# Minibinder variants against a Rhodobacterales L,D-TPase domain protein

The target is an L,D-TPase catalytic domain-containing protein from Rhodobacterales.

Target sequence: MSAGDMILTPRGLRFAGRVWPCSVGRGGVSTDKREGDGATPAGEHRITGMLYRPDRIARPADWAVPIGPGDLWSDDPGDEDYNLMVRAPYAGSHERLRRADRLYDLVLLTDWNWPRAERGRGSAIFLHRWRRPGFPTEGCIAFRPDHLLKIAVRITPETRLIVPETLARTLPGRLR

Starting minibinder: MREKIEEIMEEFGITDEEKLLEEFERFLEKKNPGINMDKMNEEALEFYLEQFKHYLRKEKKKQ

Structure prediction before any mutation:
């Protein structure tokens, strides 16, 4: 465990000398994540991108890339672009990165099931702002907006996101 | 990253790697002028190289 890593704990994300309150997937932490199960995947993950809404927030870091109007994320397990960013028009199942709400004003991308996605193992596992304090996600990790910004500006190329497998016992899924 | 660059060069019959990388940098800069690629890890660079590959496919179809 490196001092420069983000480490999920039952109390929040440990990073940069503090613990940041956050919410995780409604399915808890899973060692066997599947598409649609609402779980946050256990493991060691890399941050693969930083995206932002340039019409809503200032550029958060000098390597961040703006979300454009036609930017989509494929969640179509039957498509060769599954779990990749794609451009509109796109016929497969997808979500819009340029959302009407503010959830994706700032987004950190992860390498869960990426770049060569295994069908059905999950897609679109990001760090983003929470809908409201403590509100669970569908697998992403969500933060207070000002906390997410403070986290984002402290990321280095070596930073990993560690979701310990032991959390599957303390943050179990509630789906049956 | 090198594997993705080689993939692109092979698909498009490109032999000048340096020119390809200059075009990739221009592609990224068009979207975000002054972008600092030195802050990107290998996975982030590979993510944007995949986007660049799709851009090149669109440019080839215009011919």
């Amino acid at each position: 465990m490196s001092a420069g890593d983000m480490i999920l704990t039952p109390r929040g994300l440990r990073f940069a000398g503090r613990v940041w309150p956050c919410s995780v997937g409604r399915g808890g932490v899973s060692t066997d994540k599947r598409e649609g199960d609402g779980a946050t995947p256990a493991g060691e993950h890399r941050i693969t991108g930083m995206l932002y809404r340039p019409d809503r927030i200032a550029r958060p870091a000098d390597w961040a890339v703006p979300i454009g109007p036609g930017d989509l994320w494929s969640d179509d397990p039957g498509d060769e672009d599954y779990n990749l960013m794609v451009r509109a028009p796109y016929a497969g199942s997808h979500e819009r990165l340029r959302r009407a709400d503010r959830l994706y004003d700032l987004v950190l991308l992860t390498d869960w099931n990426w770049p060569r996605a295994e069908r059905g193992r999950g897609s679109a596992i990001f760090l983003h702002r929470w809908r409201r304090p403590g509100f669970p996600t569908e697998g992403c990790i969500a933060f207070r907006p000002d906390h997410l910004l403070k986290i984002a500006v402290r990321i280095t190329p070596e930073t990993r996101l560690i979701v310990p497998e032991t959390l599957a016992r303390t943050l179990p899924g509630r789906l049956r | 990253m090198r594997e993705k660059i080689e993939e692109i060069m092979e698909e498009f019959g490109i032999t000048d790697e340096e020119k390809l990388l200059e075009e990739f940098e221009r592609f990224l800069e068009k979207k975000n002028p002054g972008i600092n690629m030195d802050k990107m890890n290998e996975e982030a660079l590979e993510f944007y190289l995949e986007q660049f590959k799709h851009y090149l496919r669109k440019e080839k179809k215009k011919q």

Every structure and effect on binding described here is computed rather than measured.

## Trial 1: E46I

The E46I substitution is predicted to be neutral for affinity relative to the reference, meaning the best design so far, initially the starting one. The starting design has no reliably modelled position on the target. In the variant, Ile46 in binder helix 3 rests against target Trp114, but the contact brings no clear gain and the mutation is dropped.

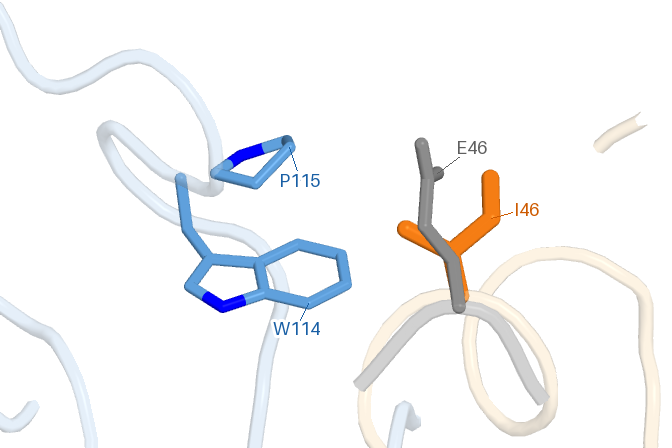
E46I near target Trp114 and Pro115, with the old side chain gray, the new one orange and target residues blue. In every panel, a dashed line is a polar contact in that particular model; the text goes by what most predictions agree on, which may be fewer bonds.

## Trial 2: N36A

Due to N36A, the modelled interaction is undermined. A binder loop loses an amide capable of hydrogen bonding, but neither design is placed reliably enough for contacts to explain the result.

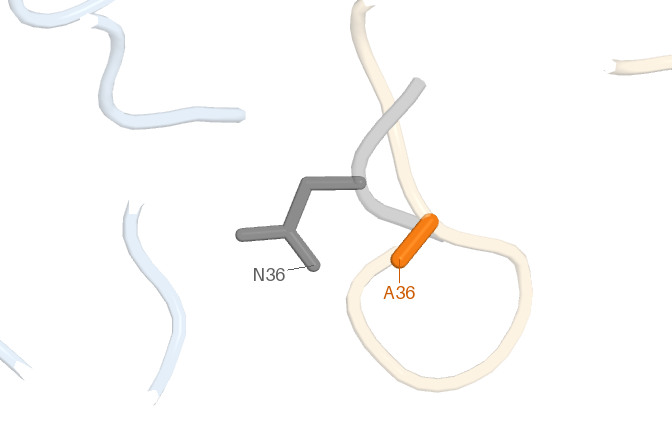
N36A, with the old binder laid onto the new pose and no target residue close enough to draw.

## Trial 3: A44H

The A44H variant's affinity is estimated to be lower than that of the reference. A methyl group in helix 3 becomes a bulkier, polar ring. Crowding is possible, though both poses are too uncertain to show it.

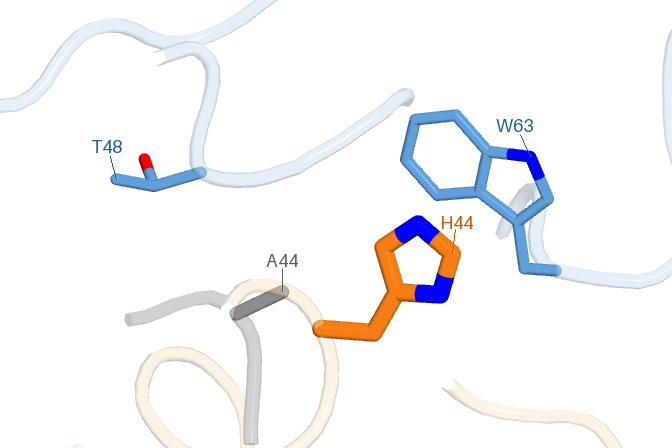
A44H near target Thr48 and Trp63.

## Trial 4: F47D

With F47D, the binder is expected to bind more weakly than the reference. Helix 3 trades an aromatic ring for a carboxylate, which is costly to bury. Neither design has a dependable pose against which to check that explanation.

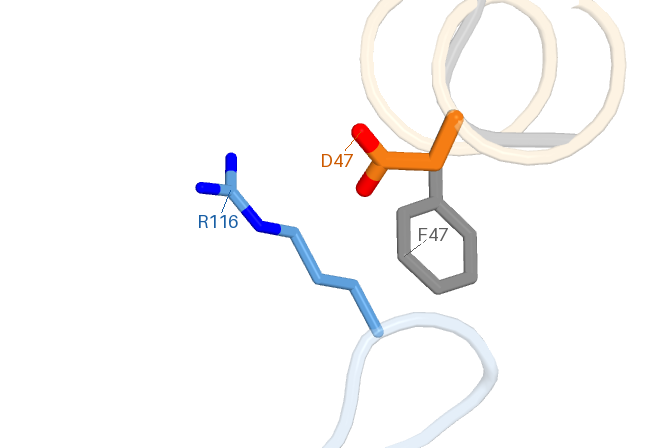
F47D and target Arg116, with the old binder laid onto the new pose.

## Trial 5: E50Q

What E50Q does to predicted binding is strengthen it, and this variant becomes the reference. The binder now has a defined pose, with Gln50 in helix 3 against target Leu84. A neutral amide plausibly suits this hydrophobic neighbor better than a charge does.

In this pose, binder Asn36 hydrogen-bonds to target Asp62, and binder Phe47 lies among hydrophobic residues, which may explain the earlier losses at those positions.

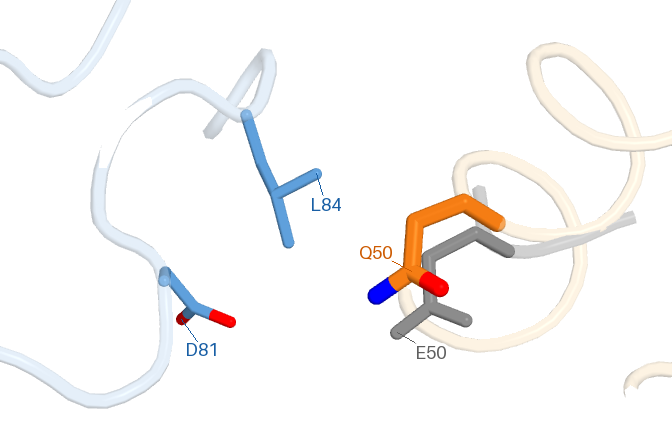
E50Q near target Asp81 and Leu84.

## Trial 6: K39M

Versus the reference, the K39M variant is predicted to be a far weaker binder. Lys39, in the binder loop, forms a salt bridge with target Asp62 and leans on target Trp63. Methionine is similarly long but uncharged, and the variant cannot be placed reliably, suggesting that the salt bridge helps anchor the loop.

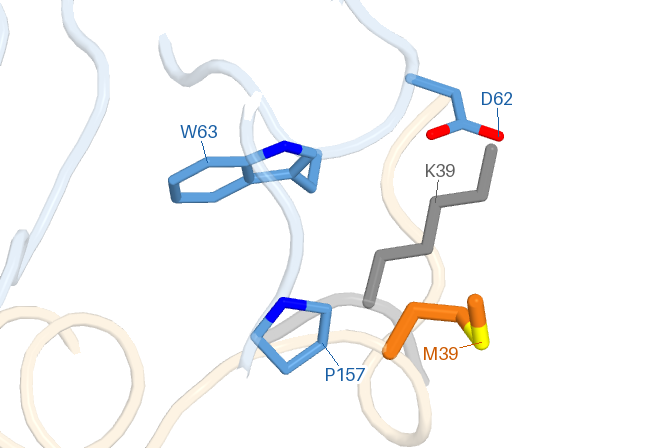
K39M laid onto the earlier pose, near target Asp62, Trp63 and Pro157.

## Trial 7: E46L

The E46L substitution reduces computed affinity. Binder Glu46 touches target Trp114 and Pro115, whereas leucine reaches only Trp114. Elsewhere, binder Glu43 loses its salt bridge to target Arg46, and binder Lys58 approaches the like-charged target Arg87. As with isoleucine in the starting design, extra hydrophobicity here appears to offer no advantage.

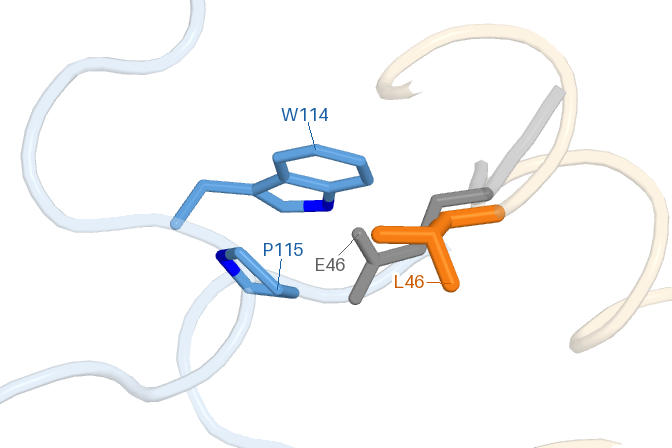
E46L near target Trp114 and Pro115.

## Trial 8: A44L

Due to A44L, the predicted interaction is severely undermined. Binder Ala44 sits against Thr48 on a target strand, and with leucine the pose becomes uncertain. Together with the histidine result, this suggests there is little room between helix and strand.

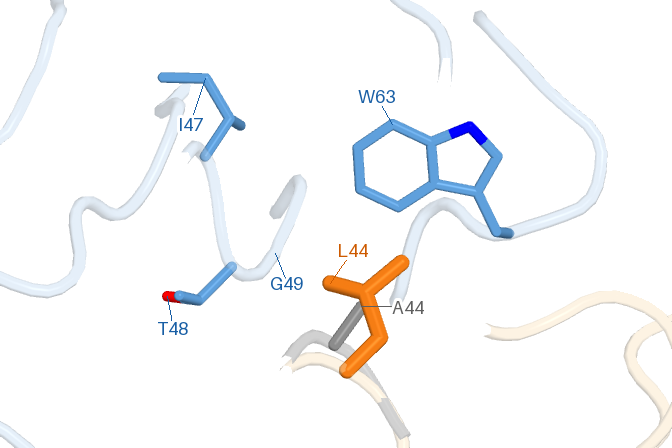
A44L near target Ile47, Thr48, Gly49 and Trp63.

## Trial 9: F47W

The F47W variant's affinity is estimated to fall below that of the reference. Both rings contact target Trp73, Met85, Leu109 and Trp114. Binder His54 gains contact with target Asp81, while binder Glu43 loses contact with target Thr48. The larger indole may nudge helix 3 without reaching any new partner itself.

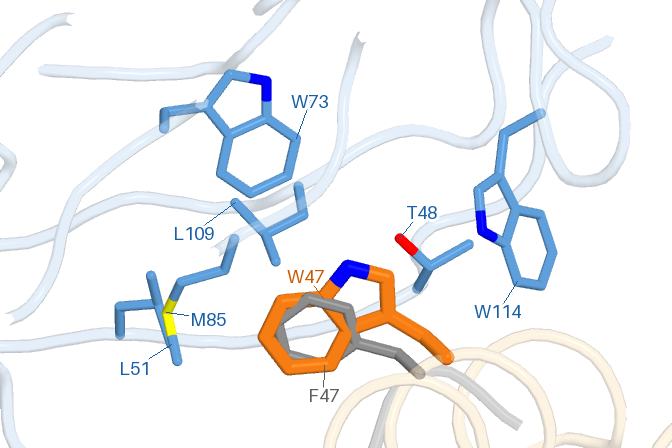
F47W among target Thr48, Leu51, Trp73, Met85, Leu109 and Trp114.

## Trial 10: E43D

With E43D, the binder is modelled as binding more weakly than the reference. Glu43 in helix 3 lies against target Arg46, Thr48 and Trp114, forming a salt bridge with the arginine. Aspartate keeps the charge but is one methylene shorter, and no reliable pose emerges, so reach probably matters.

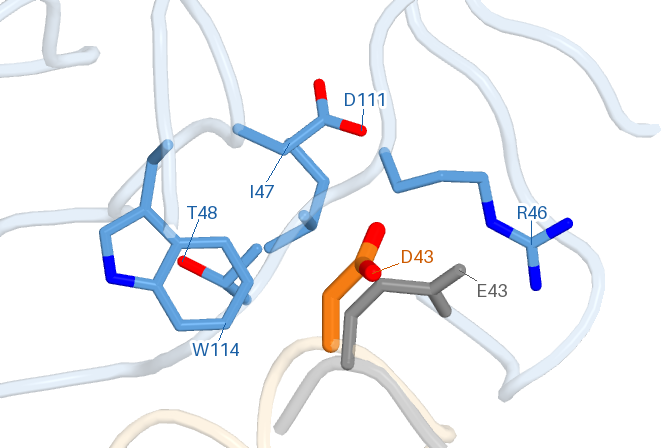
E43D laid onto the earlier pose, near target Arg46, Ile47, Thr48, Asp111 and Trp114.

## Trial 11: A44V

What A44V does to computed binding is weaken it. Alanine's contact with target Thr48 again gives way to an uncertain placement. All three larger residues fare worse than alanine, consistent with a tight space, and valine's branching is also a poor match for a helix.

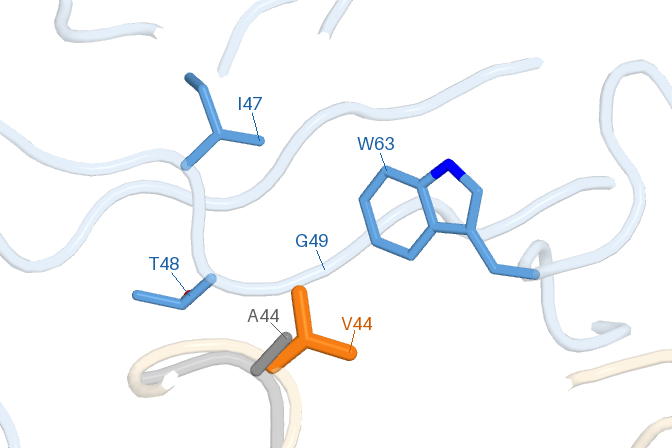
A44V laid onto the earlier pose, near target Ile47, Thr48, Gly49 and Trp63.

## Trial 12: E43Q

Versus the reference, the E43Q variant is expected to be the weaker binder. Glutamine still touches target Thr48 but loses Trp114 and the Arg46 salt bridge. Read alongside E43D, this suggests the position needs both charge and length.

Other contacts shift too. Binder Lys31, Asn32 and Ala44 gain contacts with target Asp71, Arg59 and Trp63, respectively. Meanwhile, binder Ile35 leaves Trp63, and binder Asn36 loses its hydrogen bonds to target Asp62.

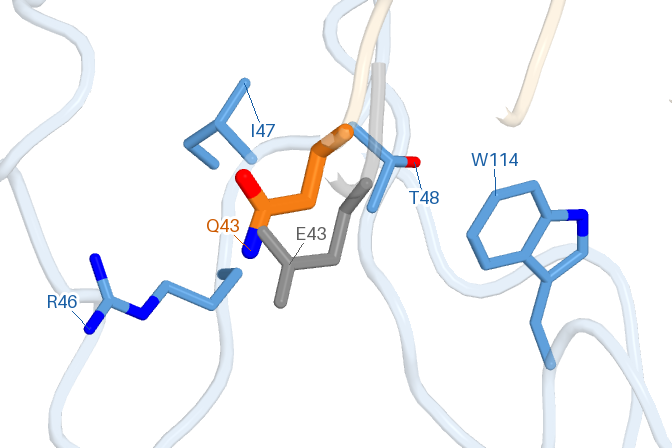
E43Q near target Arg46, Ile47, Thr48 and Trp114.

## Trial 13: Y48N

The Y48N substitution greatly enhances predicted affinity and joins E50Q in the reference. Tyr48 in helix 3 presses on target Val65, which asparagine only grazes. Neighboring binder Phe47, however, now also reaches target Leu51. Removing the bulky tyrosine may let Phe47 settle further into its hydrophobic patch.

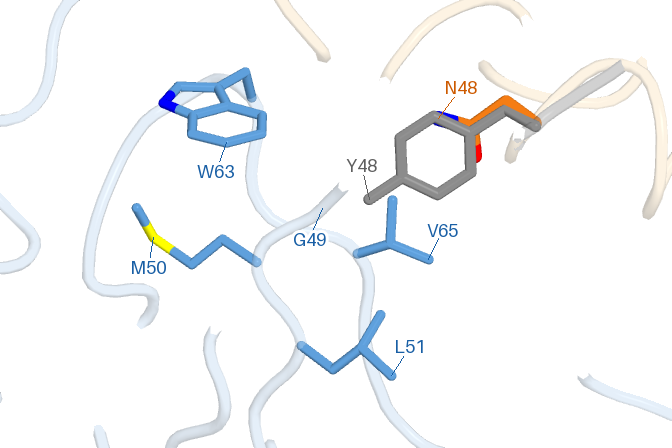
Y48N near target Gly49, Met50, Leu51, Trp63 and Val65.

## Trial 14: M40F

Due to M40F, the computed interaction is undermined. Either side chain at this binder loop position rests on target Trp63, so the contacts do not explain the loss. Flexible methionine may simply fit the indole better than a rigid ring does.

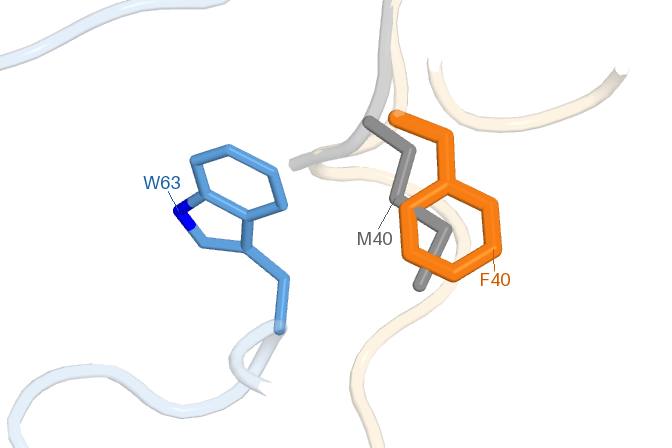
M40F beside target Trp63.

## Trial 15: N32A

The N32A variant's affinity is estimated to be higher than that of the reference, and the mutation is carried forward. Asn32, in the binder loop, hydrogen-bonds to the backbone of target Ala64 and contacts target Pro66. Alanine only brushes those residues and target Arg59, but binder Ala44 and His54 gain contacts with target Thr48 and Val86, respectively. Better seating of helix 3 may outweigh the lost hydrogen bond.

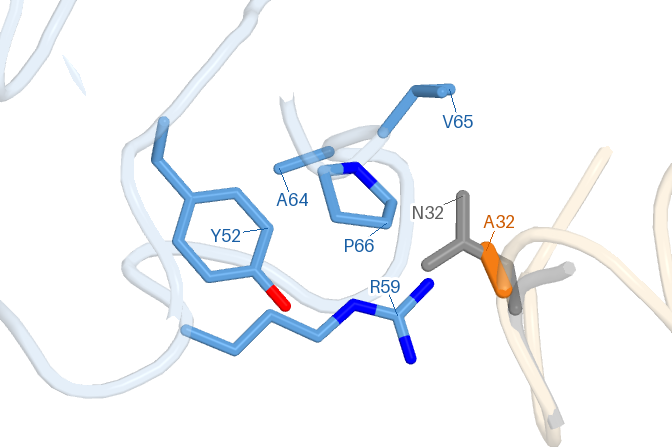
N32A near target Tyr52, Arg59, Ala64, Val65 and Pro66.

## Trial 16: K39Y

With K39Y, the binder is predicted to bind far more weakly than the reference. Lysine's contacts with target Asp62 and Trp63 disappear, tyrosine finds no lasting partner, and the binder sits differently. As with methionine, the missing positive charge is a likely cause.

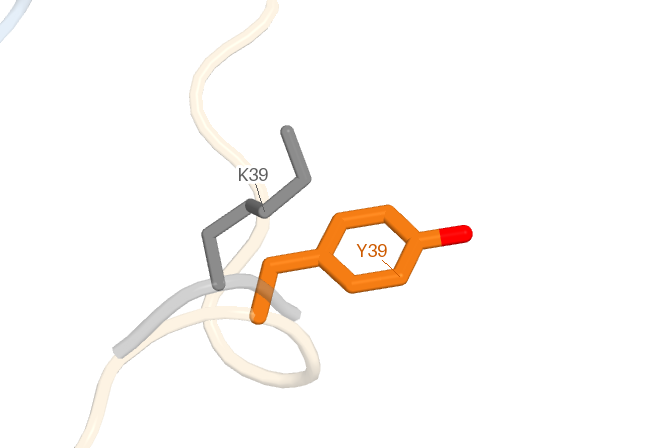
K39Y, with the old binder laid onto the new pose and no target residue close enough to draw.

## Trial 17: N41W

What N41W does to modelled binding is weaken it. This binder loop position keeps its hydrogen bond to the target Ile47 backbone and its contact with target Pro157. Tryptophan adds packing against target Ile47, Trp63 and Ile155.

Binder Ala32 also gains contact with target Pro66, and binder Glu43 moves away from the like-charged target Asp111, but binder Ala44 parts from target Thr48. The large ring may win its extra contacts at the expense of the fit of helix 3.

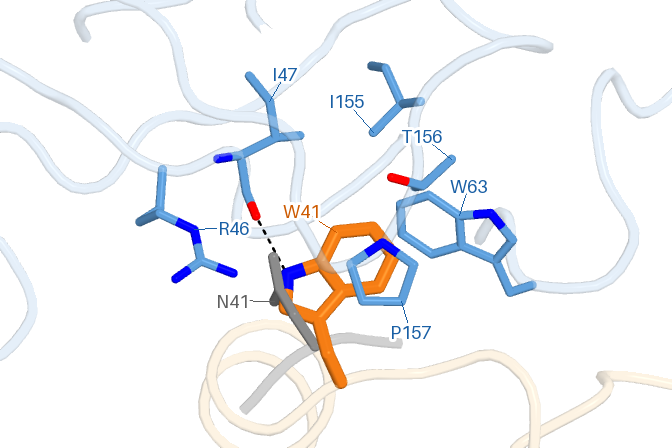
N41W near target Arg46, Ile47, Trp63, Ile155, Thr156 and Pro157.

## Trial 18: E29K

Versus the reference, the E29K variant is predicted to be about as good a binder, and the reference stays. Neither residue at this helix 2 position makes a persistent target contact, which probably explains why charge reversal is tolerated. Binder Ala44 loses contact with target Thr48 here too, so that loss alone need not be costly.

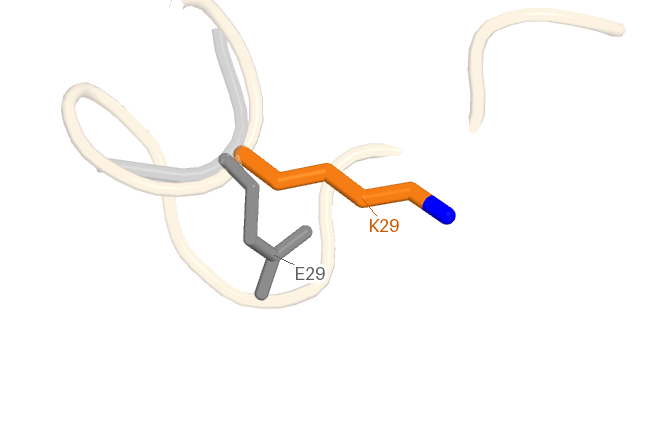
E29K, with no target residue close enough to draw.

## Trial 19: K31A

The K31A substitution sharply reduces predicted affinity. Lys31 in helix 2 lies against target Val65. The variant adopts another pose, in which Ala31 touches target Trp114 and hydrogen-bonds to it through the binder backbone. Lysine's long side chain may help maintain the reference orientation.

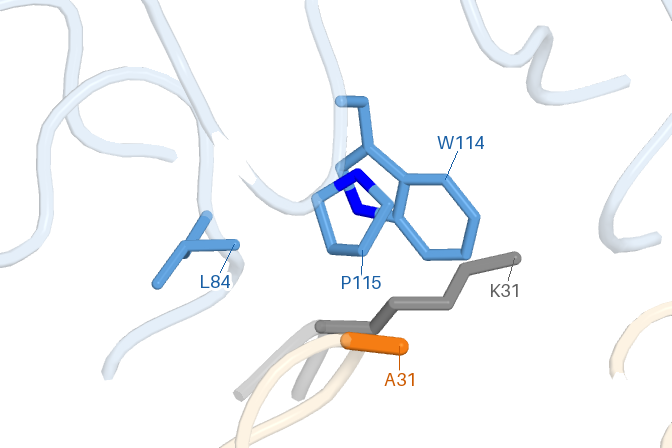
K31A near target Leu84, Trp114 and Pro115, with the old binder laid onto the new pose.

## The resulting design

The top-ranked variant combines N32A, Y48N and E50Q. It has a confidently modelled interface and is predicted to bind far better than the starting design.

Final sequence: MREKIEEIMEEFGITDEEKLLEEFERFLEKKAPGINMDKMNEEALEFNLQQFKHYLRKEKKKQ

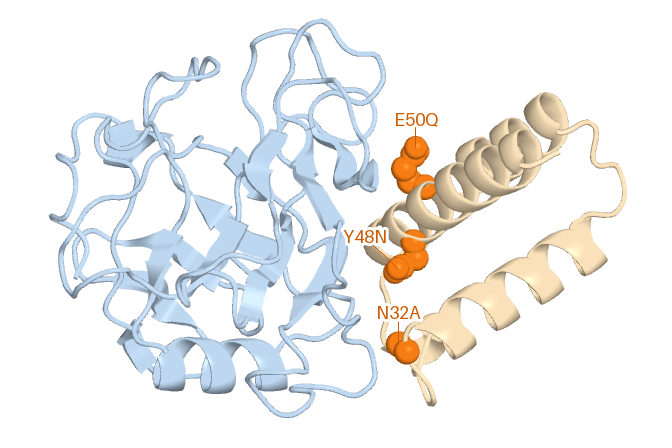
The final complex, with the target pale blue, the binder pale orange and side chains that differ from the start as orange spheres.

## What the predictions favor

Along binder helix 3, the predictions favor Phe47 on the hydrophobic patch of target Leu51, Trp73, Met85, Leu109 and Trp114. Around it they favor a long, acidic Glu43 for target Arg46, a tiny Ala44, a compact Asn48 and a neutral Gln50 against target Leu84. Binder Gln51 and His54 hydrogen-bond to the target Met85 backbone, and binder Glu3 and Arg57 pair with target Arg116 and Glu80, though no trial tests these positions.

In the binder loop, the preference is for positive Lys39 and hydrogen-bonding Asn36 at target Asp62, flexible Met40 on target Trp63, a modestly sized Asn41 and a small Ala32. Just before the loop, Lys31 is favored over alanine against target Val65.

The changes to avoid are removing the charge at binder position 39, shortening or neutralizing Glu43, trimming Lys31 or Asn36, making position 47 acidic, and adding bulk at 40, 41, 44 or 47. Hydrophobic replacements for Glu46 bring no predicted benefit.